# Nanobody substitutions against a streptococcal DUF5082 protein

The target is a DUF5082 family protein from Streptococcus intermedius, or possibly one domain of it.

Target sequence: MSKDTDYYRAAANQAKARAQALESEKKQVQGELERLEAARKKLAKEIESYSRFKKSVDKIGSDTDKTKFHGNVRSKFDTKLSSIGTKMNSFQNSQEANLSKLDLEIAAKKLKVFDLAGAIGSAWQSFSDFMASIF

Starting nanobody, numbered sequentially along the chain: QVQLVETGGGLVQPGGSLRLSCTASGFTVGEYLMTWYRQAPGKQRELVAVIRAGTDTTNYTDSVRGRFTISRDNTKNMVYLQMNSLKPEDTAVYYCNVDYGSSWGQGTQVTVSS

Backbone model:
């Protein structure tokens, strides 16, 4: 009788300790997730601002009247504008890739939080079951 | 009510290909980040791929990069995972999901075995 009670007390204490450790880990992962979400929000705003700026640069070529600005000088202008556009596209693509990397990391952290919540529930259920065996 | 139904799984030899489909209802797939996850026997569920709303920018976990392609068809409200060069390590139940994994379907089994 007392040996069985001692066993269930020890098992209950172990289940409680595991549940508390998992709760601490979940809180840590949630903190990491919050920082990632803040970084994503900031990056998304920067990408949006850059996209508006790029549209303004793109309009320079289309808004310039070819009947009044032409010849060799216009050809050099168009070449430099195209080079700028290529560089701006490359930077935009790099920033979109960074945003997608943040999306991947956030999805992984949210899955971790979900799995930890399940493990926490199972650990507390084990604690409850062992406690019921004592009383 | 958000529902996700995964299809297209099956048995395939190493090096083979499969295309998984995810039929969504209760929301418009083009408006949300869509994901594929997988869960191998005895392992925790892991992220496979994401596709972002708007630009359709994609990313992948390292183990599938270059072999798997996520895409969507907004007119059919579907998301796909094209899986090429399949390996035994890709054996798992595959799940699509929406908005960082807020709702789960039954998944579709992919088995890669010689």
């Amino acid at each position: 009788m007392s040996k069985d009670t001692d066993y269930y007390r020890a098992a209950a204490n172990q289940a409680k300790a595991r549940a508390q450790a998992l709760e601490s880990e979940k809180k840590q992962v949630q903190g990491e997730l919050e920082r990632l979400e803040a970084a994503r929000k900031k990056l998304a705003k920067e990408i949006e601002s850059y996209s508006r700026f790029k549209k303004s640069v793109d309009k320079i070529g289309s808004d310039t009247d070819k009947t009044k600005f032409h010849g060799n000088v216009r050809s050099k202008f168009d070449t430099k504008l195209s080079s700028i556009g290529t560089k701006m596209n490359s930077f935009q693509n790099s920033q979109e890739a960074n945003l997608s990397k943040l999306d991947l990391e956030i999805a992984a952290k949210k899955l971790k939080v979900f799995d930890l919540a399940g493990a926490i529930g199972s650990a507390w259920q084990s604690f409850s079951d062992f406690m019921a065996s004592i009383f | 009510q958000v529902q996700l139904v995964e299809t297209g799984g099956g048995l395939v030899q190493p090096g083979g290909s499969l295309r998984l489909s995810c039929t969504a209802s209760g929301f418009t797939v083009g408006e949300y980040l869509m994901t594929w996850y997988r869960q191998a026997p005895g392992k925790q569920r892991e992220l496979v791929a994401v596709i972002r709303a708007g630009t359709d920018t994609t990313n992948y976990t390292d183990s599938v990069r270059g072999r798997f392609t996520i895409s969507r068809d907004n007119t059919k409200n579907m998301v796909y995972l094209q899986m090429n060069s399949l390996k035994p390590e890709d054996t798992a139940v595959y799940y699509c999901n929406v908005d960082y994994g807020s709702s789960w379907g039954q998944g579709t089994q992919v088995t890669v075995s010689s």

All structures and binding changes here are computed predictions, not measurements.

## D99G

D99G, in the nanobody's CDR3, is expected to reduce affinity. Glycine removes a negative charge and loosens the backbone. Neither the variant nor the starting sequence has a reliable modelled position on the target, so no contact explains the decline.

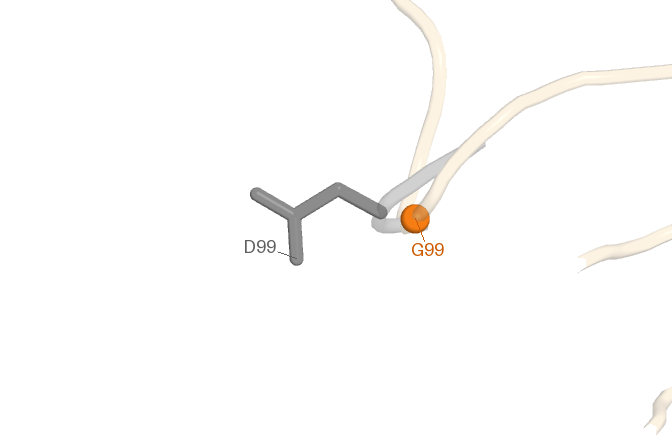
D99G, with the old binder overlaid on the new pose, has no target residue near enough to draw; close-ups show old side chains in gray, new ones in orange and target residues in blue. The close-ups each come from a single predicted structure, whose polar contacts are dashed; some don't hold up in repeat predictions, and the text doesn't count them.

## Y100F

The CDR3 variant Y100F scores below the parent sequence, which is still the starting nanobody. It keeps the aromatic ring and loses only the hydroxyl, but the docking is too uncertain to say what that group does.

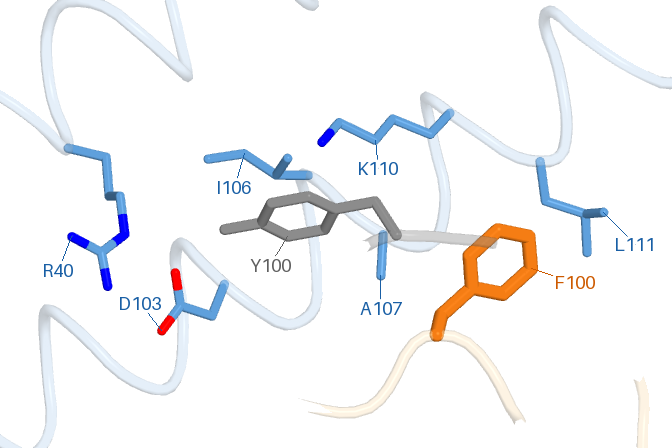
Y100F with target residues including D103, A107 and K110.

## R52Y and T55V

Together, the CDR2 substitutions R52Y and T55V underperform in silico. One trades a positive charge for a ring, and the other a hydroxyl for a methyl group. The binding geometry remains unresolved, and their effects cannot be separated.

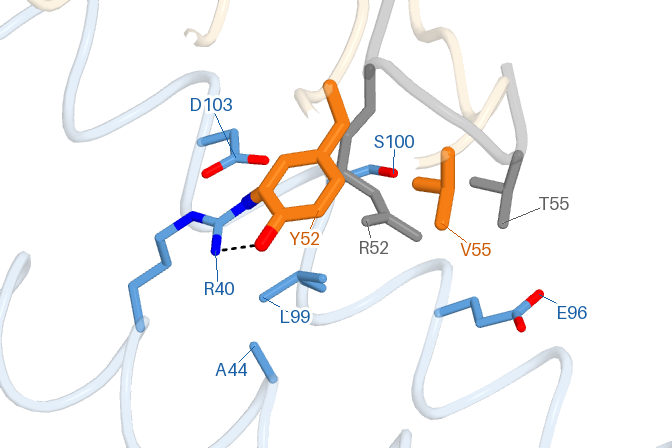
R52Y and T55V with target residues including R40, E96 and D103.

## T57R and Y100N

Combining T57R with Y100N is expected to reduce affinity. CDR2 gains a long, positive side chain while CDR3 exchanges a ring for a small amide. There are no dependable contacts to compare, and either change could be responsible.

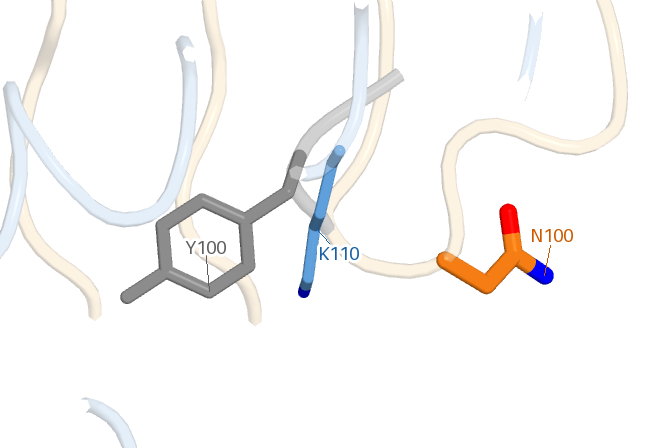
Y100N with target K110, the old binder overlaid on the new pose.

## N59H and Y100D

The variant carrying N59H and Y100D scores below the parent sequence. It puts an imidazole ring in CDR2 and an extra negative charge in CDR3, but its uncertain placement leaves the cause open.

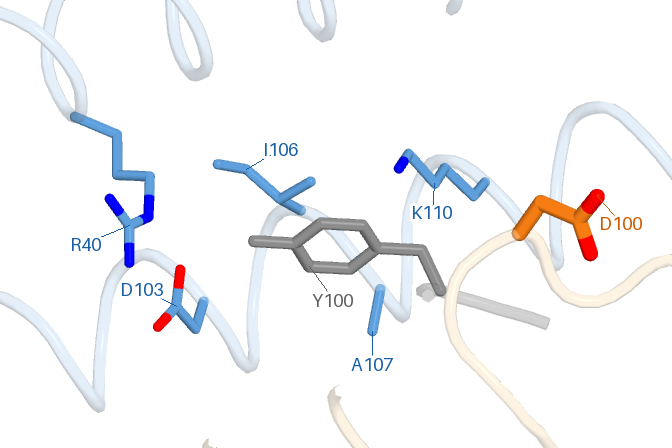
Y100D with target residues including R40, D103 and K110.

## Y100Q

Y100Q underperforms in silico. Glutamine can form hydrogen bonds, as tyrosine can, but lacks its broad, flat surface. With no trustworthy pose before or after, the decline cannot be traced to a target residue.

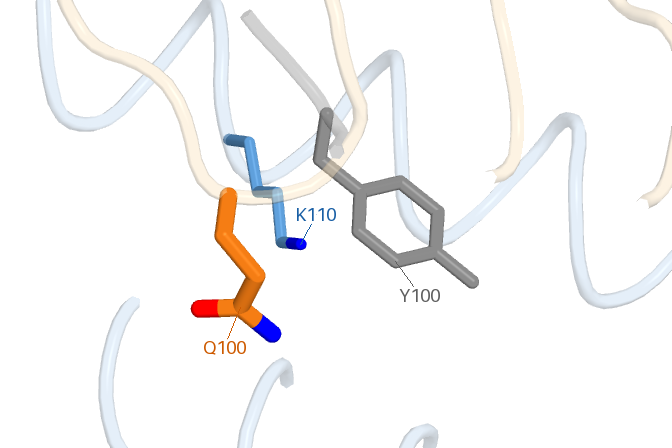
Y100Q with target K110, the old binder overlaid on the new pose.

## V50A

Reduced affinity is expected from V50A, in CDR2. Removing two carbons could cost hydrophobic contact within the nanobody or against the target, though the poorly defined complex confirms neither.

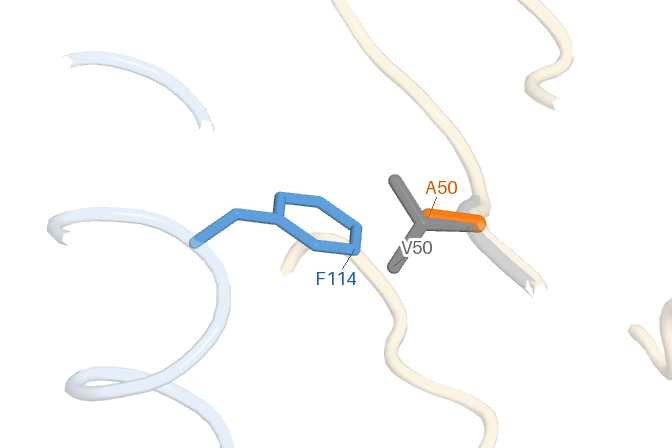
V50A with target F114, the old binder overlaid on the new pose.

## V50E and Y100G

V50E paired with Y100G scores below the parent sequence. A hydrophobic CDR2 position becomes charged, and a large CDR3 side chain disappears. The nanobody's placement is again doubtful, so neither change can be singled out.

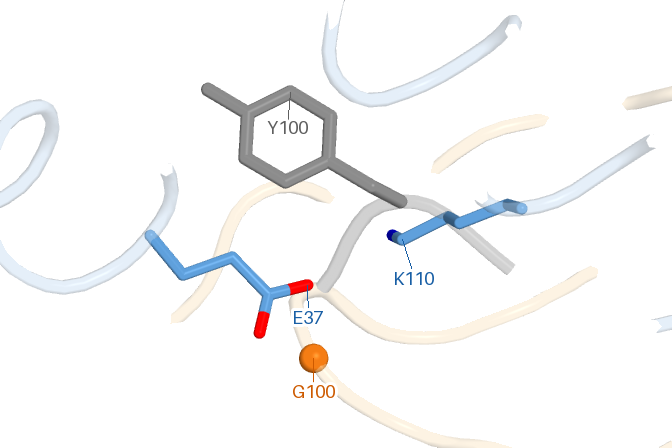
Y100G with target E37 and K110, the old binder overlaid on the new pose.

## L33Q

In CDR1, L33Q is expected to reduce affinity. It replaces a hydrophobic side chain with a polar one of similar size. No reliable interface emerges to explain the result.

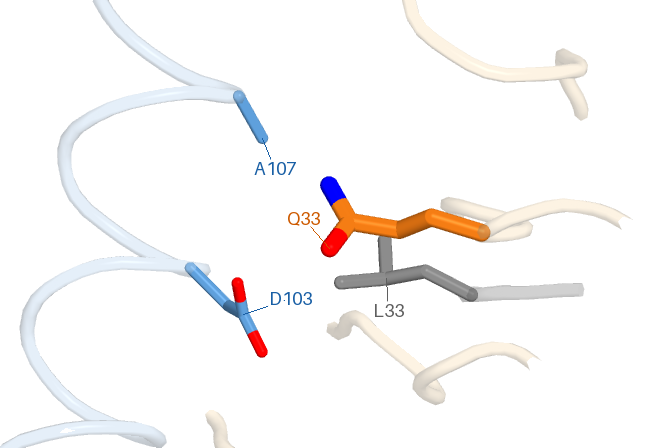
L33Q with target D103 and A107.

## N59S

N59S underperforms the parent sequence in silico. Serine keeps this CDR2 position polar but shortens its reach. Whether that costs a contact is unclear, since neither complex is modelled with confidence.

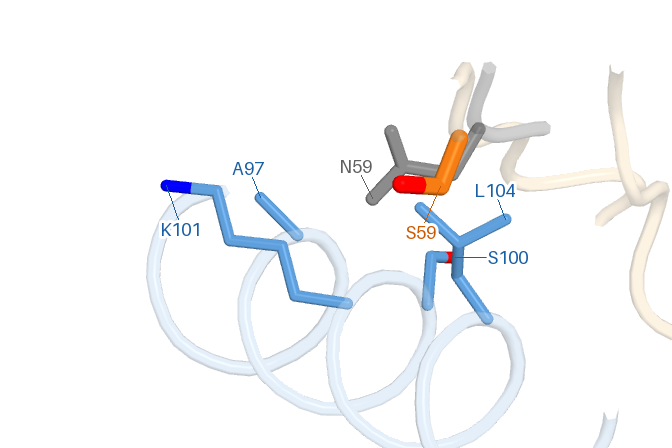
N59S with target A97, S100, K101 and L104.

## Y100N and G101L

The CDR3 pair Y100N and G101L is expected to enhance affinity greatly. Where the parent sequence has no credible pose, the variant settles with its L101 against target K110, L111 and F114. Its N100 makes no consistent contact with the target.

Leucine suits this patch, where a leucine, a phenylalanine and the hydrocarbon stem of a lysine offer nonpolar surface that glycine has no side chain to cover. That is a plausible source of the gain, although the two substitutions arrive together and losing the tyrosine may also matter. Both are carried forward in the new parent sequence.

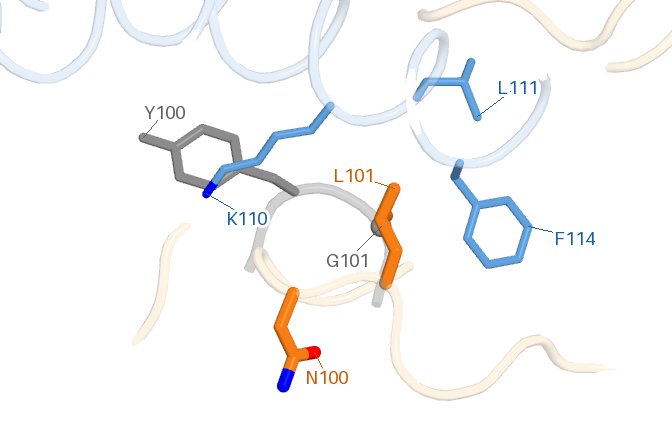
Y100N and G101L with target K110, L111 and F114, the old binder overlaid on the new pose.

## T57Y

T57Y, in CDR2, outperforms the new parent sequence in silico. Threonine only grazes target E96 and S100, whereas tyrosine rests against E96. The larger side chain probably spans a gap and covers more of the glutamate. T57Y joins Y100N and G101L in the parent sequence.

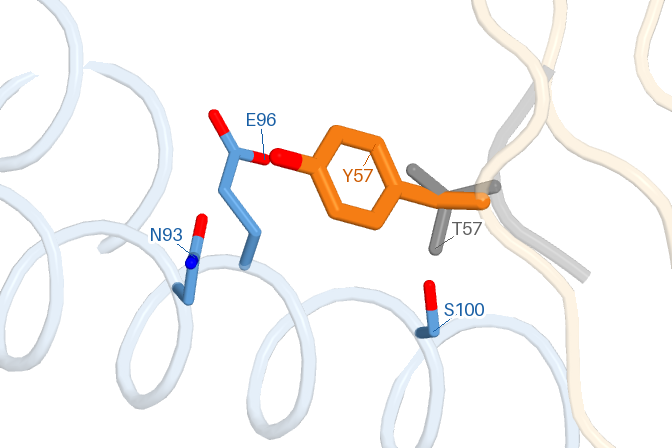
T57Y with target N93, E96 and S100.

## L101D

L101D scores far below the parent sequence. The nanobody's leucine lies against target L111 and F114, while aspartate keeps no stable target contact, even with the positive K110 nearby. A short, charged side chain is costly to bury on a nonpolar patch, which supports the idea that this position needs hydrophobic bulk.

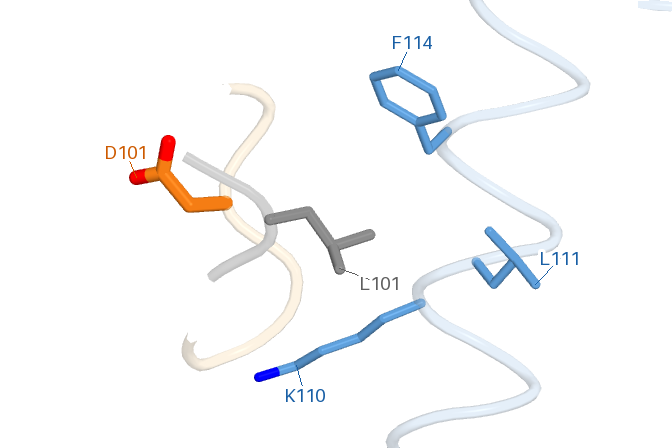
L101D with target K110, L111 and F114.

## N59I

A large reduction in affinity is expected from N59I. In the parent sequence, N59 fits against target S100 and L104; with isoleucine, the complex loses its defined pose. A hydrophobic residue might seem a good partner for L104, but isoleucine branches close to the backbone and lacks the polar amide. The site may need asparagine's particular shape and polarity.

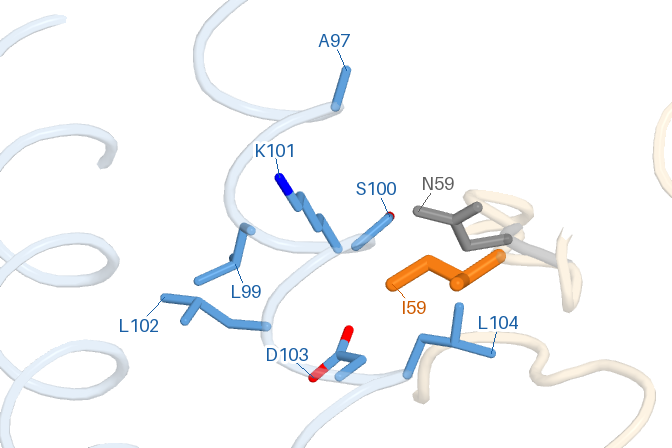
N59I with target residues including S100, K101 and L104, the variant overlaid on the earlier design's pose.

## R52H and T58N

R52H with T58N, both in CDR2, underperforms by a wide margin in silico. The nanobody's R52 forms salt bridges with target E96 and D103, hydrogen-bonds to S100 and the E96 backbone, and leans on L99, despite sitting near the like-charged target R40.

Histidine is shorter and mostly neutral. It hydrogen-bonds to R40 and touches D103, but loses both salt bridges. A new hydrogen bond from the nanobody's Y57 to target E96 does not compensate. Position 58 merely brushes target S100 before and after, so the lost arginine network is the likelier cause, though it is not tested alone.

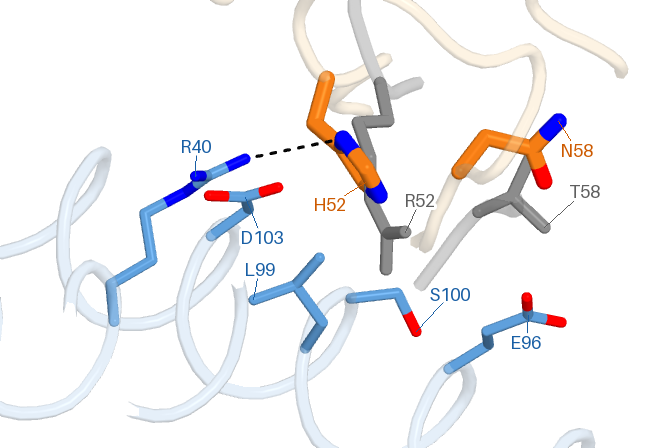
R52H and T58N with target R40, E96, L99, S100 and D103.

## Y57I

Y57I scores below the parent sequence. The tyrosine's contact with target E96 gives way to glancing contact with E96 and S100, much as with the original threonine. Both of these short, branched residues fall behind tyrosine, suggesting that reach or a flat ring matters more here than hydrophobicity alone.

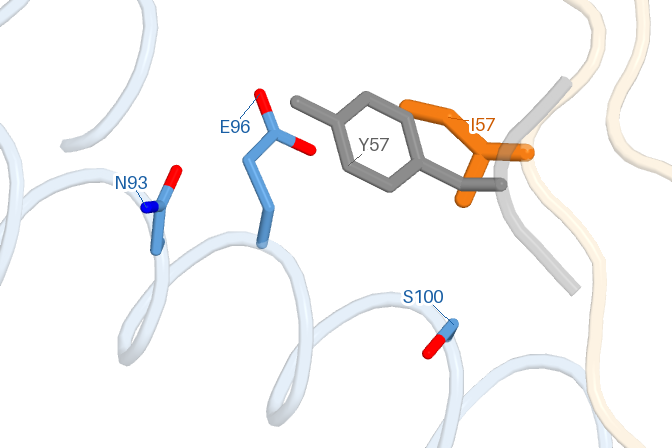
Y57I with target N93, E96 and S100.

## N59K

N59K is expected to reduce affinity sharply. Asparagine's fit against target S100 and L104 gives way to a complex that cannot be placed reliably. Lysine may be too long, and its charge may be unwelcome near target K101. The setbacks with serine and isoleucine also suggest a site with little tolerance for change.

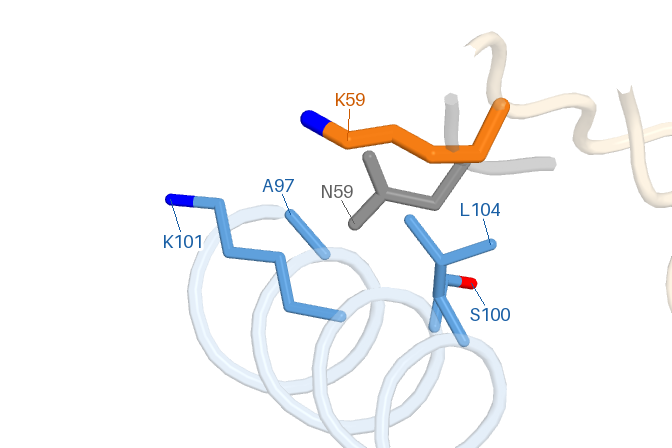
N59K with target A97, S100, K101 and L104.

## D99R

In silico, D99R falls far short of the parent sequence. The nanobody's D99 forms a salt bridge with target K110, and with arginine the pose becomes uncertain. Reversing the charge probably turns attraction into repulsion. The earlier decline with D99G also fits a useful negative charge here, although that comparison lacks a defined interface.

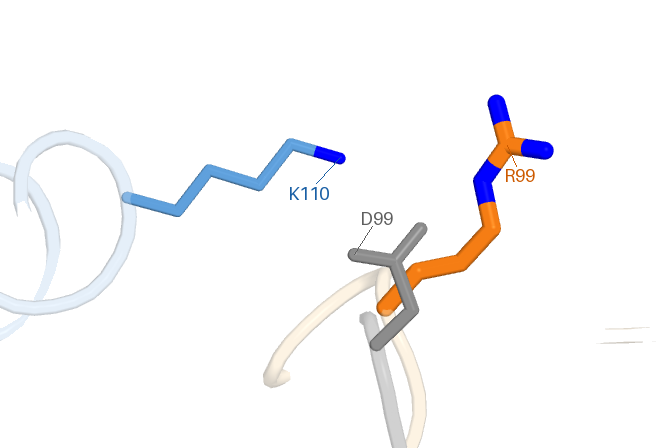
D99R with target K110.

## The resulting design and the target's preferences

The best design carries T57Y, Y100N and G101L. It scores far above the starting nanobody, and its interface is predicted with moderate confidence.

Final sequence: QVQLVETGGGLVQPGGSLRLSCTASGFTVGEYLMTWYRQAPGKQRELVAVIRAGTDYTNYTDSVRGRFTISRDNTKNMVYLQMNSLKPEDTAVYYCNVDNLSSWGQGTQVTVSS

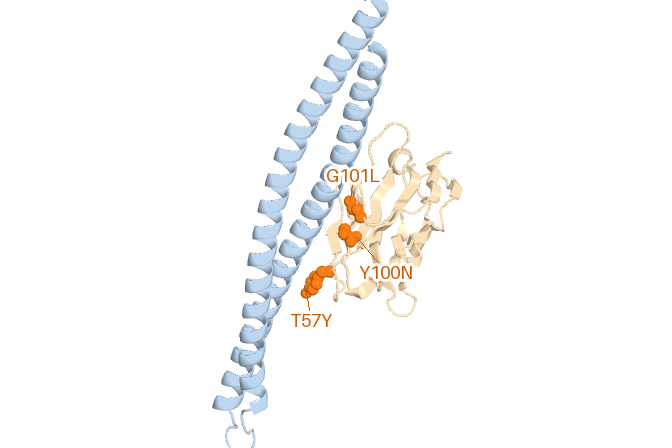
The whole final complex, with the target in pale blue, the binder in pale orange and side chains that differ from the start as orange spheres.

The predictions favor a binder that matches both the nonpolar and the charged parts of this helical surface. Target L111 and F114 call for a hydrophobic side chain at nanobody position 101, supplied by leucine. Framework W104 covers the same pair, while framework Y37 and R45 meet L111 and framework L47 meets target L104, A107 and A108; these framework positions are untested. Beside this patch, target K110 favors a negative partner in the nanobody's D99.

The acidic target residues E96 and D103 appear to want a long, positive side chain, the nanobody's R52, with a tyrosine at position 57 lying against E96. Target S100 and L104 favor the compact, neutral asparagine at position 59. Nanobody L33 and V50 both contact target D103, V50 also meets L104, and both are best left unchanged on the available evidence. The nanobody's N100 has no clear interface role.

The predictions argue against aspartate at nanobody position 101, removing or reversing the charge at 99, short branched residues at 57, and serine, isoleucine or lysine at 59. Replacing R52 also looks costly, though it is only tried alongside other substitutions.